Designing an antibody Fv against a DUF861 protein

The target is a DUF861 domain-containing protein from Acidithiobacillus.

Target sequence: MTMEYISGAQRATLQSMGLPNDNGFMKDFLGSNDKSTPLTCGFFRMEKGDPLTYKYGFDEMKLVVEGEVIVTDESGQSRKGIPGDIFYFSSGSEITFSSASCATIFYCALREMISSV

Starting Fv, numbered sequentially along the heavy (H:) and light (L:) chains: VH: DVQLQESGPSLVKPSQTLSLTCSVTGDSVTSDLWSWIRKFPGNRLEYMGYVTKYGIEYYNPSLKSRISITRDTSKNQYYLDLNSVTTEDTATYYCANTKKDYWGQGTLVTVSA VL: DIVLTQSPATLSVTPGNSVSLSCRASQSISSYLHWYQQKSHESPRLLIKAASTLLSGIPSRFSGSGSGTDFTLSINSVETEDFGMYFCQQYSSQLPTFGGGTKLEIK

The predicted pose of the binder on its target:
């Protein structure tokens, strides 16, 4: 079995998430392709703008690789993430993301890849 | 040519769940933005919520977890479930993609005992 | 939620005259505003996107202006087919919202 490799994934063009204001972008890059133990990674880009609230149906880790993000959970706890910071979100969590400027974030999620179309 | 068509009951009793289906032809429910919008008597429009191509679900806070929007990609349909309805939920319900200006014809749902 | 306040609630006009419809947002939405027309028993129809961009197939007598919090839909020389409801909608926030509407009716 050989490793899979994508050069320059952090700098790749991401796809719009289809939000009304188009301030969020993402792309899945690699996954286990295993329906029983799915693992998927990719990059998320958030532009300056209105916050994005997302409800997780899976576990996910996020690593900030560029910029800054404000992450707020249902309890009202907020954290500012900067490059090198890691967040973990369990399935069922409702999380709000915002940025005063922009952010690029690596994620690793317990879900199947969403194929690009 | 993209067509959206709502289907489901026209009469629902209070406290029950209102369930509607939007059948989409000519585009995929895994694209872009797929919404439910309702028009109350008196011509007030309410954006109820949506699901996006990456499965992002977002709901109007006024509906307070009574609402669920899901999709079935194999049938190219998406759905509205609205729990615990009251007479104030009587409205014409539209499925829509407001980024591309696609609208169904609308379906009147009356909530009454 | 971002509240959109439309005024007037009803506007009576004789065909041939010009009108302006107002939409005011509770906070800045930049230019993230759409204008819709809805005639009786029809679905809404997008007229203007992004505050000022007229959609293909919409008569040039329609125009939109404004940014931030104050927006205007103008109809030069109203025609009988223009009567009906007009709604503004913001899409700046994750939840889009509609204004309360303006009814354009014959005087």

All structures here are computed, and every gain, loss or tie is an estimate rather than a measurement.

The first step, H:K99R in CDR-H3, was predicted to diminish binding. The lysine had formed a salt bridge with target D22 and a hydrogen bond to the backbone of L19 (target residues carry no prefix). Arginine kept that hydrogen bond and leaned on G18, but the salt bridge disappeared, as did the bond from H:T52 to the M17 backbone. Since the charge was unchanged, the larger guanidinium group probably fitted less well. The starting design remained the running best.

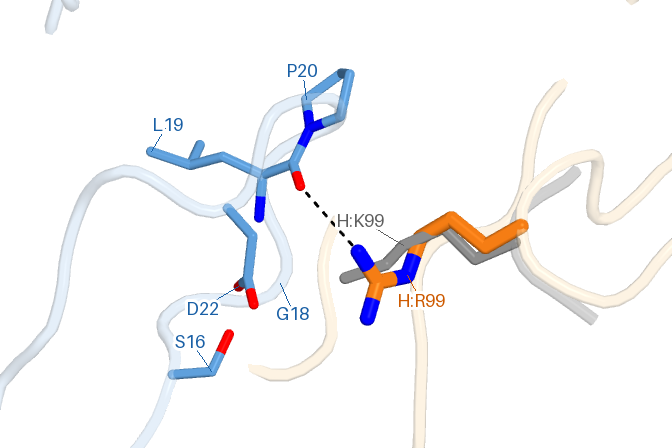
H:K99R near target G18, L19 and D22, with the old side chain in gray, the new one in orange and the target's residues in blue. Dashes in these pictures mark polar contacts in a single prediction; the text goes by what most predictions agree on, which may be fewer bonds.

Step 2 made the swap H:K53R in CDR-H2, which came out ahead in the prediction. Lysine had only grazed Q15, S16 and M17. Arginine hydrogen-bonded to the S16 backbone and rested against V117, so its longer reach and extra donors seemed useful here. This became the running best.

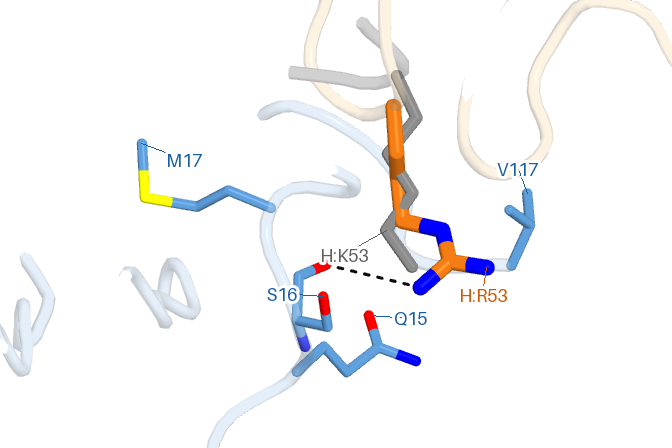
H:K53R with target Q15, S16, M17 and V117.

Step 3 combined H:T52S and H:I56Y in CDR-H2 with L:Q94N in CDR-L3, giving a far poorer predicted binder. The original residues had engaged M17 and G18 (H:T52), M17 and Y54 (H:I56), and L52 and T53 (L:Q94). The variant could not be placed reliably on the target, so its contacts were unknown and no single swap could be blamed.

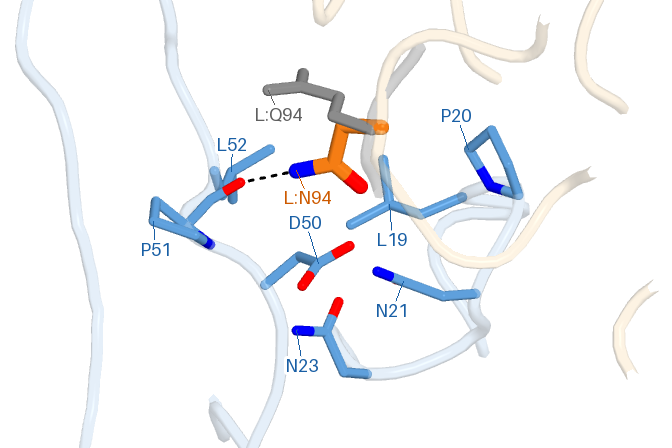
L:Q94N among target residues including N21, D50, P51 and L52.

In step 4, H:I56Y with the CDR-L3 swap L:S92D underperformed in silico. Tyrosine gave up isoleucine's contact with M17 but spread over L19, L52, T53 and Y54 and hydrogen-bonded to the T53 backbone. Nearby, H:Y54 stopped pressing against Q15. Aspartate preserved the bond to N21, which came from the binder's backbone and needed no particular side chain. A wider footprint was not enough, and the pair was dropped.

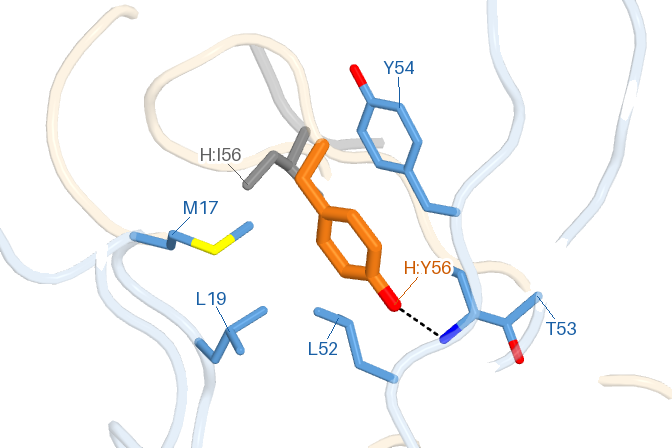
H:I56Y with target M17, L19, L52, T53 and Y54.

Step 5 brought H:L33Y in CDR-H1, H:Y58L in CDR-H2 and L:Y91R in CDR-L3, and fell far behind in the prediction. H:L33 and L:Y91 had both lain against P20, and H:Y58 against T53. No trustworthy complex emerged. Proline's ring favors nonpolar and aromatic neighbors, so added bulk and charge around P20 were plausible causes, though the swaps could not be separated.

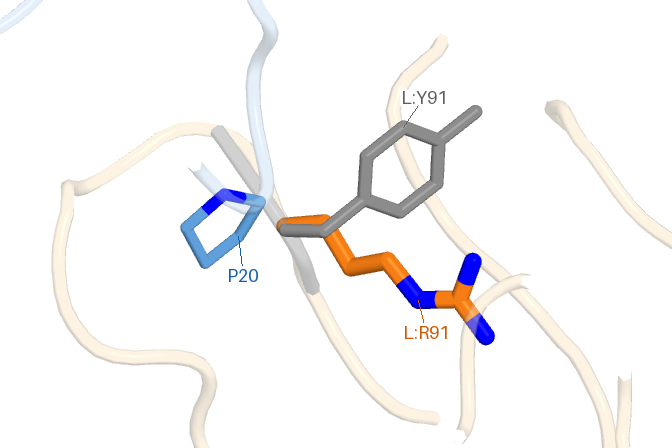
L:Y91R beside target P20, with the variant superimposed on the earlier design's pose.

The adjacent CDR-L3 swaps of step 6, L:S93N and L:Q94N, were predicted to diminish binding. L:N93 met D50, which serine had only brushed. The shorter L:N94 left L52 and T53 and hydrogen-bonded to D50 and the P51 backbone instead. H:I56 and H:Y58 picked up L52, and H:Y58 the T53 backbone, but H:Y54 lost its packing against Q15 and framework residue H:K64 lost a salt bridge with E94. The new bonds apparently did not pay for this rearrangement.

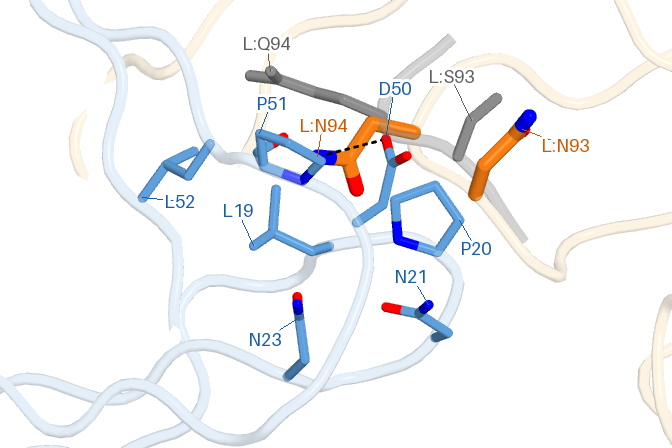
L:S93N and L:Q94N near target N21, D50, P51 and L52.

Step 7 tested H:I56Y alone, and it was a poorer predicted binder. As in step 4, the ring covered L19 and the L52–Y54 strand and bonded to the T53 backbone, while losing M17. That loss may have mattered, but the contacts did not clearly explain the result. The step 2 design stayed the running best.

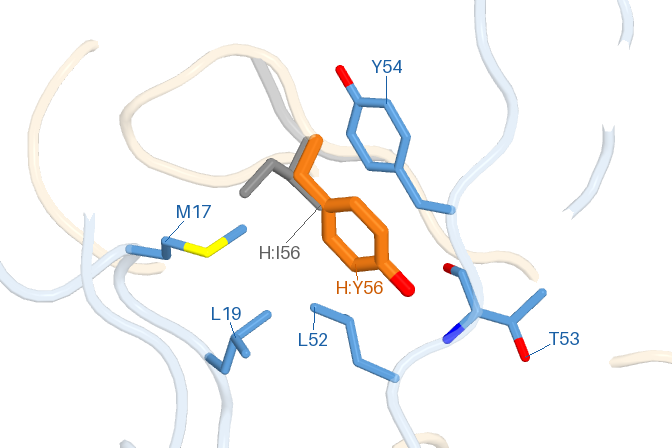
The single swap H:I56Y with target M17, L19 and L52–Y54.

Step 8 joined H:D32S in CDR-H1, the reversion H:R53K and L:Q94N, and came out behind in the prediction. H:S32 lost the aspartate's faint contact with M17 and G18. H:K53 bonded to Q15 in place of arginine's hold on S16 and V117. L:N94 again moved toward D50 and P51, and again the E94 salt bridge and the packing of H:Y54 against Q15 were lost. This recurrence suggested that the shorter amide disturbed the wider fit, although it was never tested alone.

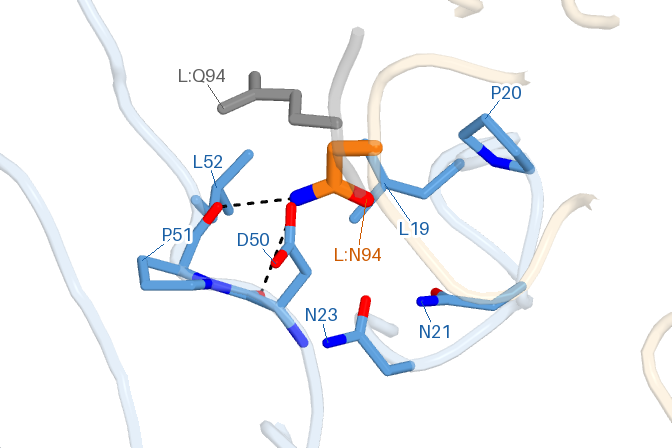
L:Q94N with target P20, N21, D50, P51 and L52.

Three CDR-L3 swaps in step 9, L:Y91W, L:S92K and L:S93R, underperformed by a wide margin in silico. The old residues had supplied packing against P20, a backbone bond to N21 and a light touch on D50. The variant had no dependable binding mode. Three larger side chains in a row may have crowded the target's P20–N21 segment.

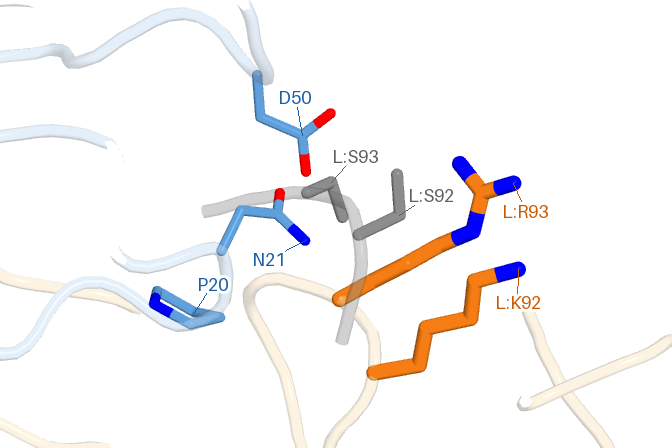
L:S92K and L:S93R near target P20, N21 and D50.

Step 10, H:Y54F in CDR-H2, left predicted binding about the same. Removing the hydroxyl cost the hydrogen bonds to Q15 and the M26 backbone, but the ring still nestled against Q15, M17, M26 and I114. The ring therefore seemed to do most of the work, perhaps because the hydroxyl's bonds only replaced those it could make with water. The running best did not change.

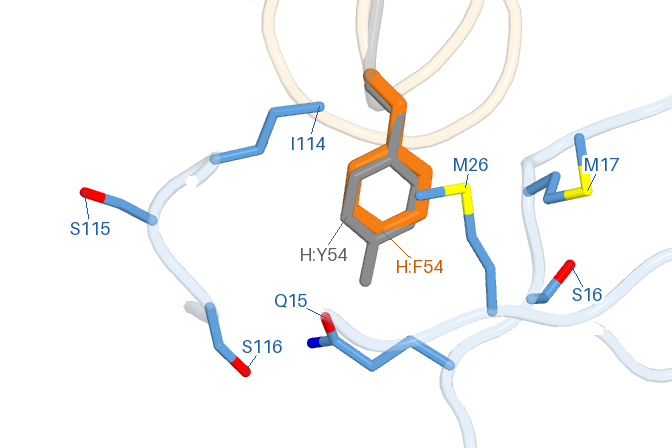
H:Y54F with target Q15, M17, M26 and I114.

In step 11, H:I56D was predicted to diminish binding. Aspartate touched and hydrogen-bonded to target Y54 but lost M17. H:T52 also let go of M17 and G18, and H:Y54 of its packing against Q15, while H:L33 and L:Y32 gained contacts along the same target loop. A short, charged side chain was probably ill suited to this largely nonpolar patch.

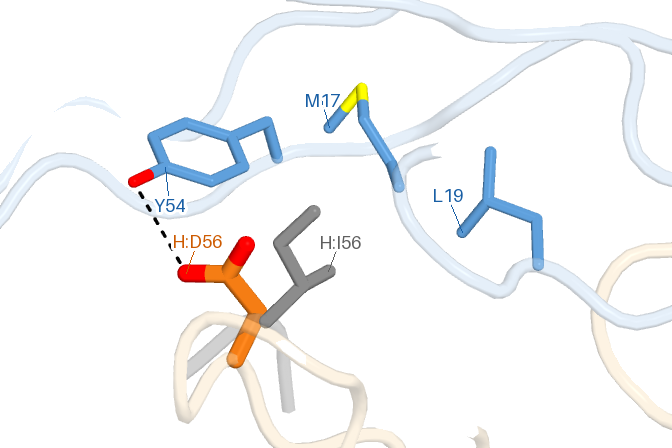
H:I56D with target M17, L19 and Y54.

Step 12 made the lone swap L:Y91K and produced a much poorer predicted binder. The tyrosine had lain against P20, and with lysine there the Fv could not be positioned with any certainty. One swap sufficed for this, suggesting that a flexible, charged chain could not replace the aromatic surface beside the proline.

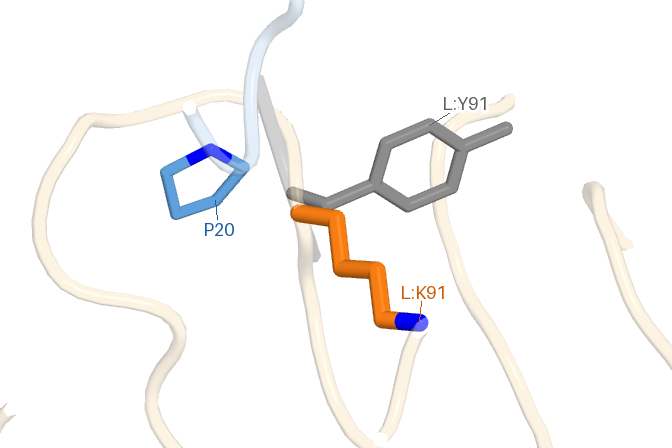
L:Y91K beside target P20.

Step 13 grouped H:S31A in CDR-H1 with H:Y58F and L:Y91I, and came out far behind in the prediction. H:A31 lost serine's marginal contact with V117, H:F58 no longer held T53, and L:I91 only skimmed P20 and N21. The E94 salt bridge also went. Blame could not be assigned, but every variant lacking L:Y91 had fared very badly, whether the replacement was charged, aliphatic or a larger ring.

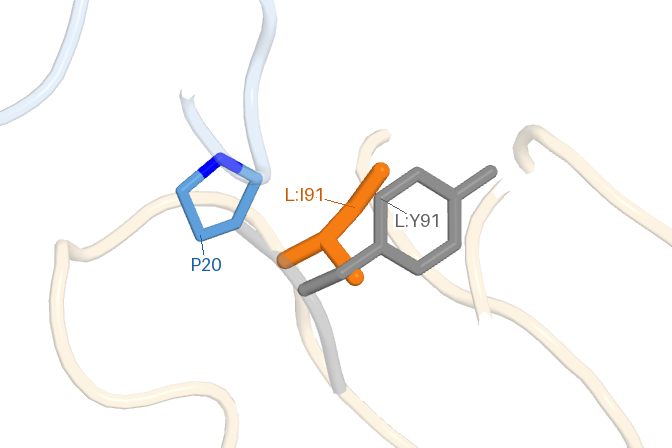
L:Y91I beside target P20.

Step 14 combined three CDR-H2 swaps, H:T52A, H:Y54F and H:I56Y, and outperformed the running best in silico. Alanine gave up threonine's bond to the M17 backbone and kept only slight contact with M17 and G18. However, the neighboring H:R53 now lay against M17 and bonded to it backbone to backbone. H:F54 retained the ring's contacts and added S116. H:Y56 covered L19 and L52–Y54 and bonded to the T53 backbone, this time while keeping M17.

Alone, H:Y54F had been neutral and H:I56Y unfavorable, so the effect of these swaps depended on their neighbors or on the added alanine. The smaller residue may have let the loop settle closer and accommodate the tyrosine, but H:T52A was never isolated. All three were carried forward.

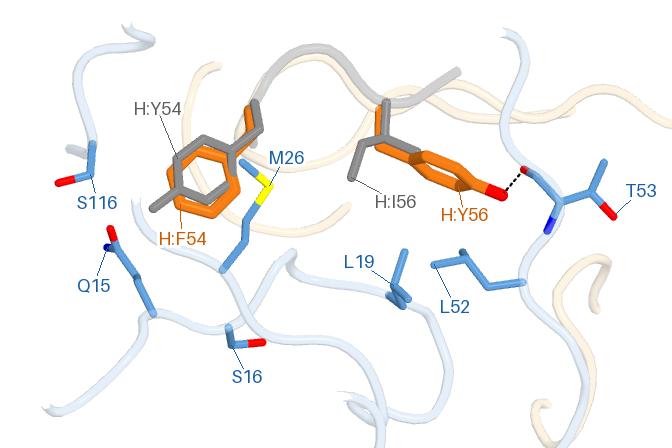
H:Y54F and H:I56Y with target Q15, L19, M26, L52, T53 and S116.

In step 15, the CDR-H2 swaps H:Y50L, H:R53G and H:Y56D were predicted to diminish binding sharply. They removed a ring from P20, the arginine from Q15–M17 and another ring from the L52–Y54 strand. The modelled complex was too uncertain to read, plausibly because so much contact surface went at once.

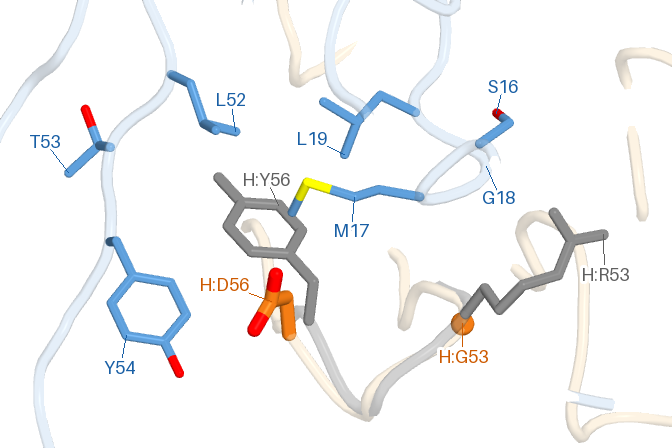
H:R53G and H:Y56D near target S16, M17, L19 and L52–Y54, with the variant superimposed on the earlier design's pose.

Step 16 paired L:Y32K in CDR-L1 with L:S93G and gave a better predicted binder. L:Y32 had made no lasting contact, and lysine only just reached N21. Glycine reduced serine's contact with D50 to a graze, while H:F54 lost S116 and L:Q94 stopped packing against T53. The contacts did not explain the gain. Added positive charge near an acidic region or a freer CDR-L3 backbone might have helped, and the pair entered the running best together.

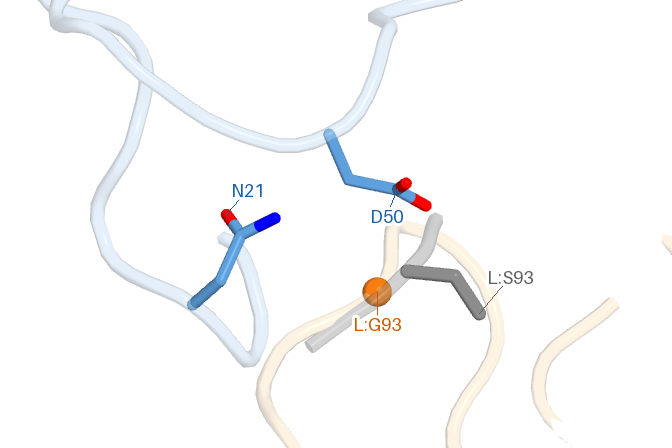
L:S93G with target N21 and D50.

With H:F54L and L:S92Q, step 17 underperformed in silico. Leucine touched Q15, M17, M26 and I114 just as phenylalanine had, and glutamine kept the backbone bond to N21. Unchanged partners left the cause unclear. Leucine may have filled the site less fully than a ring, or glutamine may have fitted less well than serine.

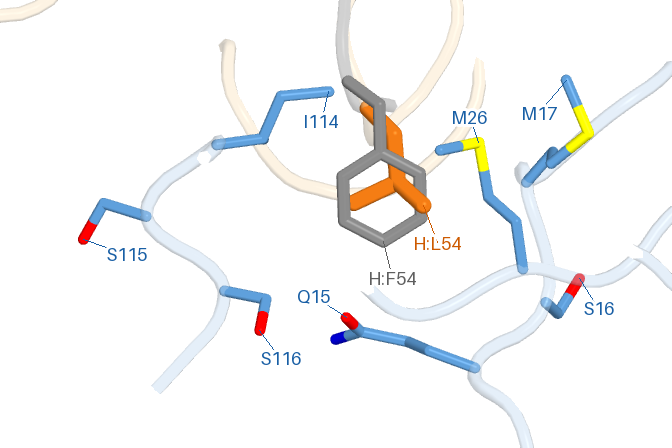
H:F54L with target Q15, M17, M26 and I114.

Step 18, H:Y56V, came out behind in the prediction. Valine still reached L19 and Y54 but lost M17, L52, T53 and the backbone hydrogen bond, and L:Q94 also lost a bond to T53. In this remodelled loop, tyrosine's span appeared to be valuable, and it was retained.

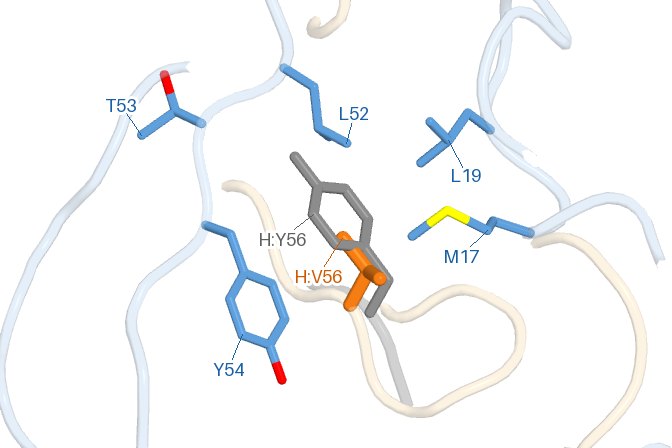
H:Y56V with target M17, L19, L52, T53 and Y54.

The overall best was the step 16 design, a far better predicted binder than the start, with a confidently modelled interface. It carried H:T52A, H:K53R, H:Y54F, H:I56Y, L:Y32K and L:S93G.

Final sequence: VH: DVQLQESGPSLVKPSQTLSLTCSVTGDSVTSDLWSWIRKFPGNRLEYMGYVARFGYEYYNPSLKSRISITRDTSKNQYYLDLNSVTTEDTATYYCANTKKDYWGQGTLVTVSA VL: DIVLTQSPATLSVTPGNSVSLSCRASQSISSKLHWYQQKSHESPRLLIKAASTLLSGIPSRFSGSGSGTDFTLSINSVETEDFGMYFCQQYSGQLPTFGGGTKLEIK

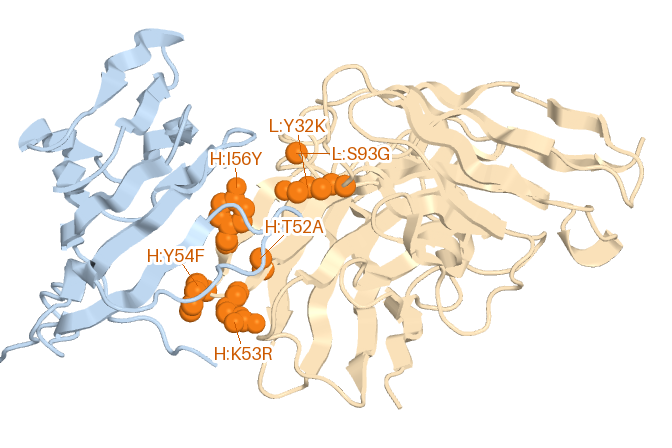
The whole final complex, with the target in pale blue, the binder in pale orange and the side chains that differ from the start as orange spheres.

The predictions favored a binder that enclosed target P20 with nonpolar and aromatic side chains: H:L33, H:Y50, L:P96 and, with the clearest evidence, L:Y91. Along the same target loop they favored lysine at H:99 for D22 and the L19 backbone, arginine at H:53 beside S16 and M17, and a backbone bond from L:S92 to N21. The patch formed by Q15, M17, M26 and I114 suited an aromatic ring at H:54, with the hydroxyl optional.

On the L52–Y54 strand, the predictions favored H:Y58, L:Q94 and tyrosine at H:56, the last only in the company of H:A52 and H:F54. H:K64 added a salt bridge to E94, and L:K32 with L:G93 helped as a pair. They disfavored replacing L:Y91, putting arginine at H:99 or aspartate or valine at H:56, and combinations that shortened L:Q94 or enlarged L:S92 and L:S93. Extra contacts alone did not ensure better predicted binding, and the favored CDR-H2 loop was one that held M17 and the neighboring strand together.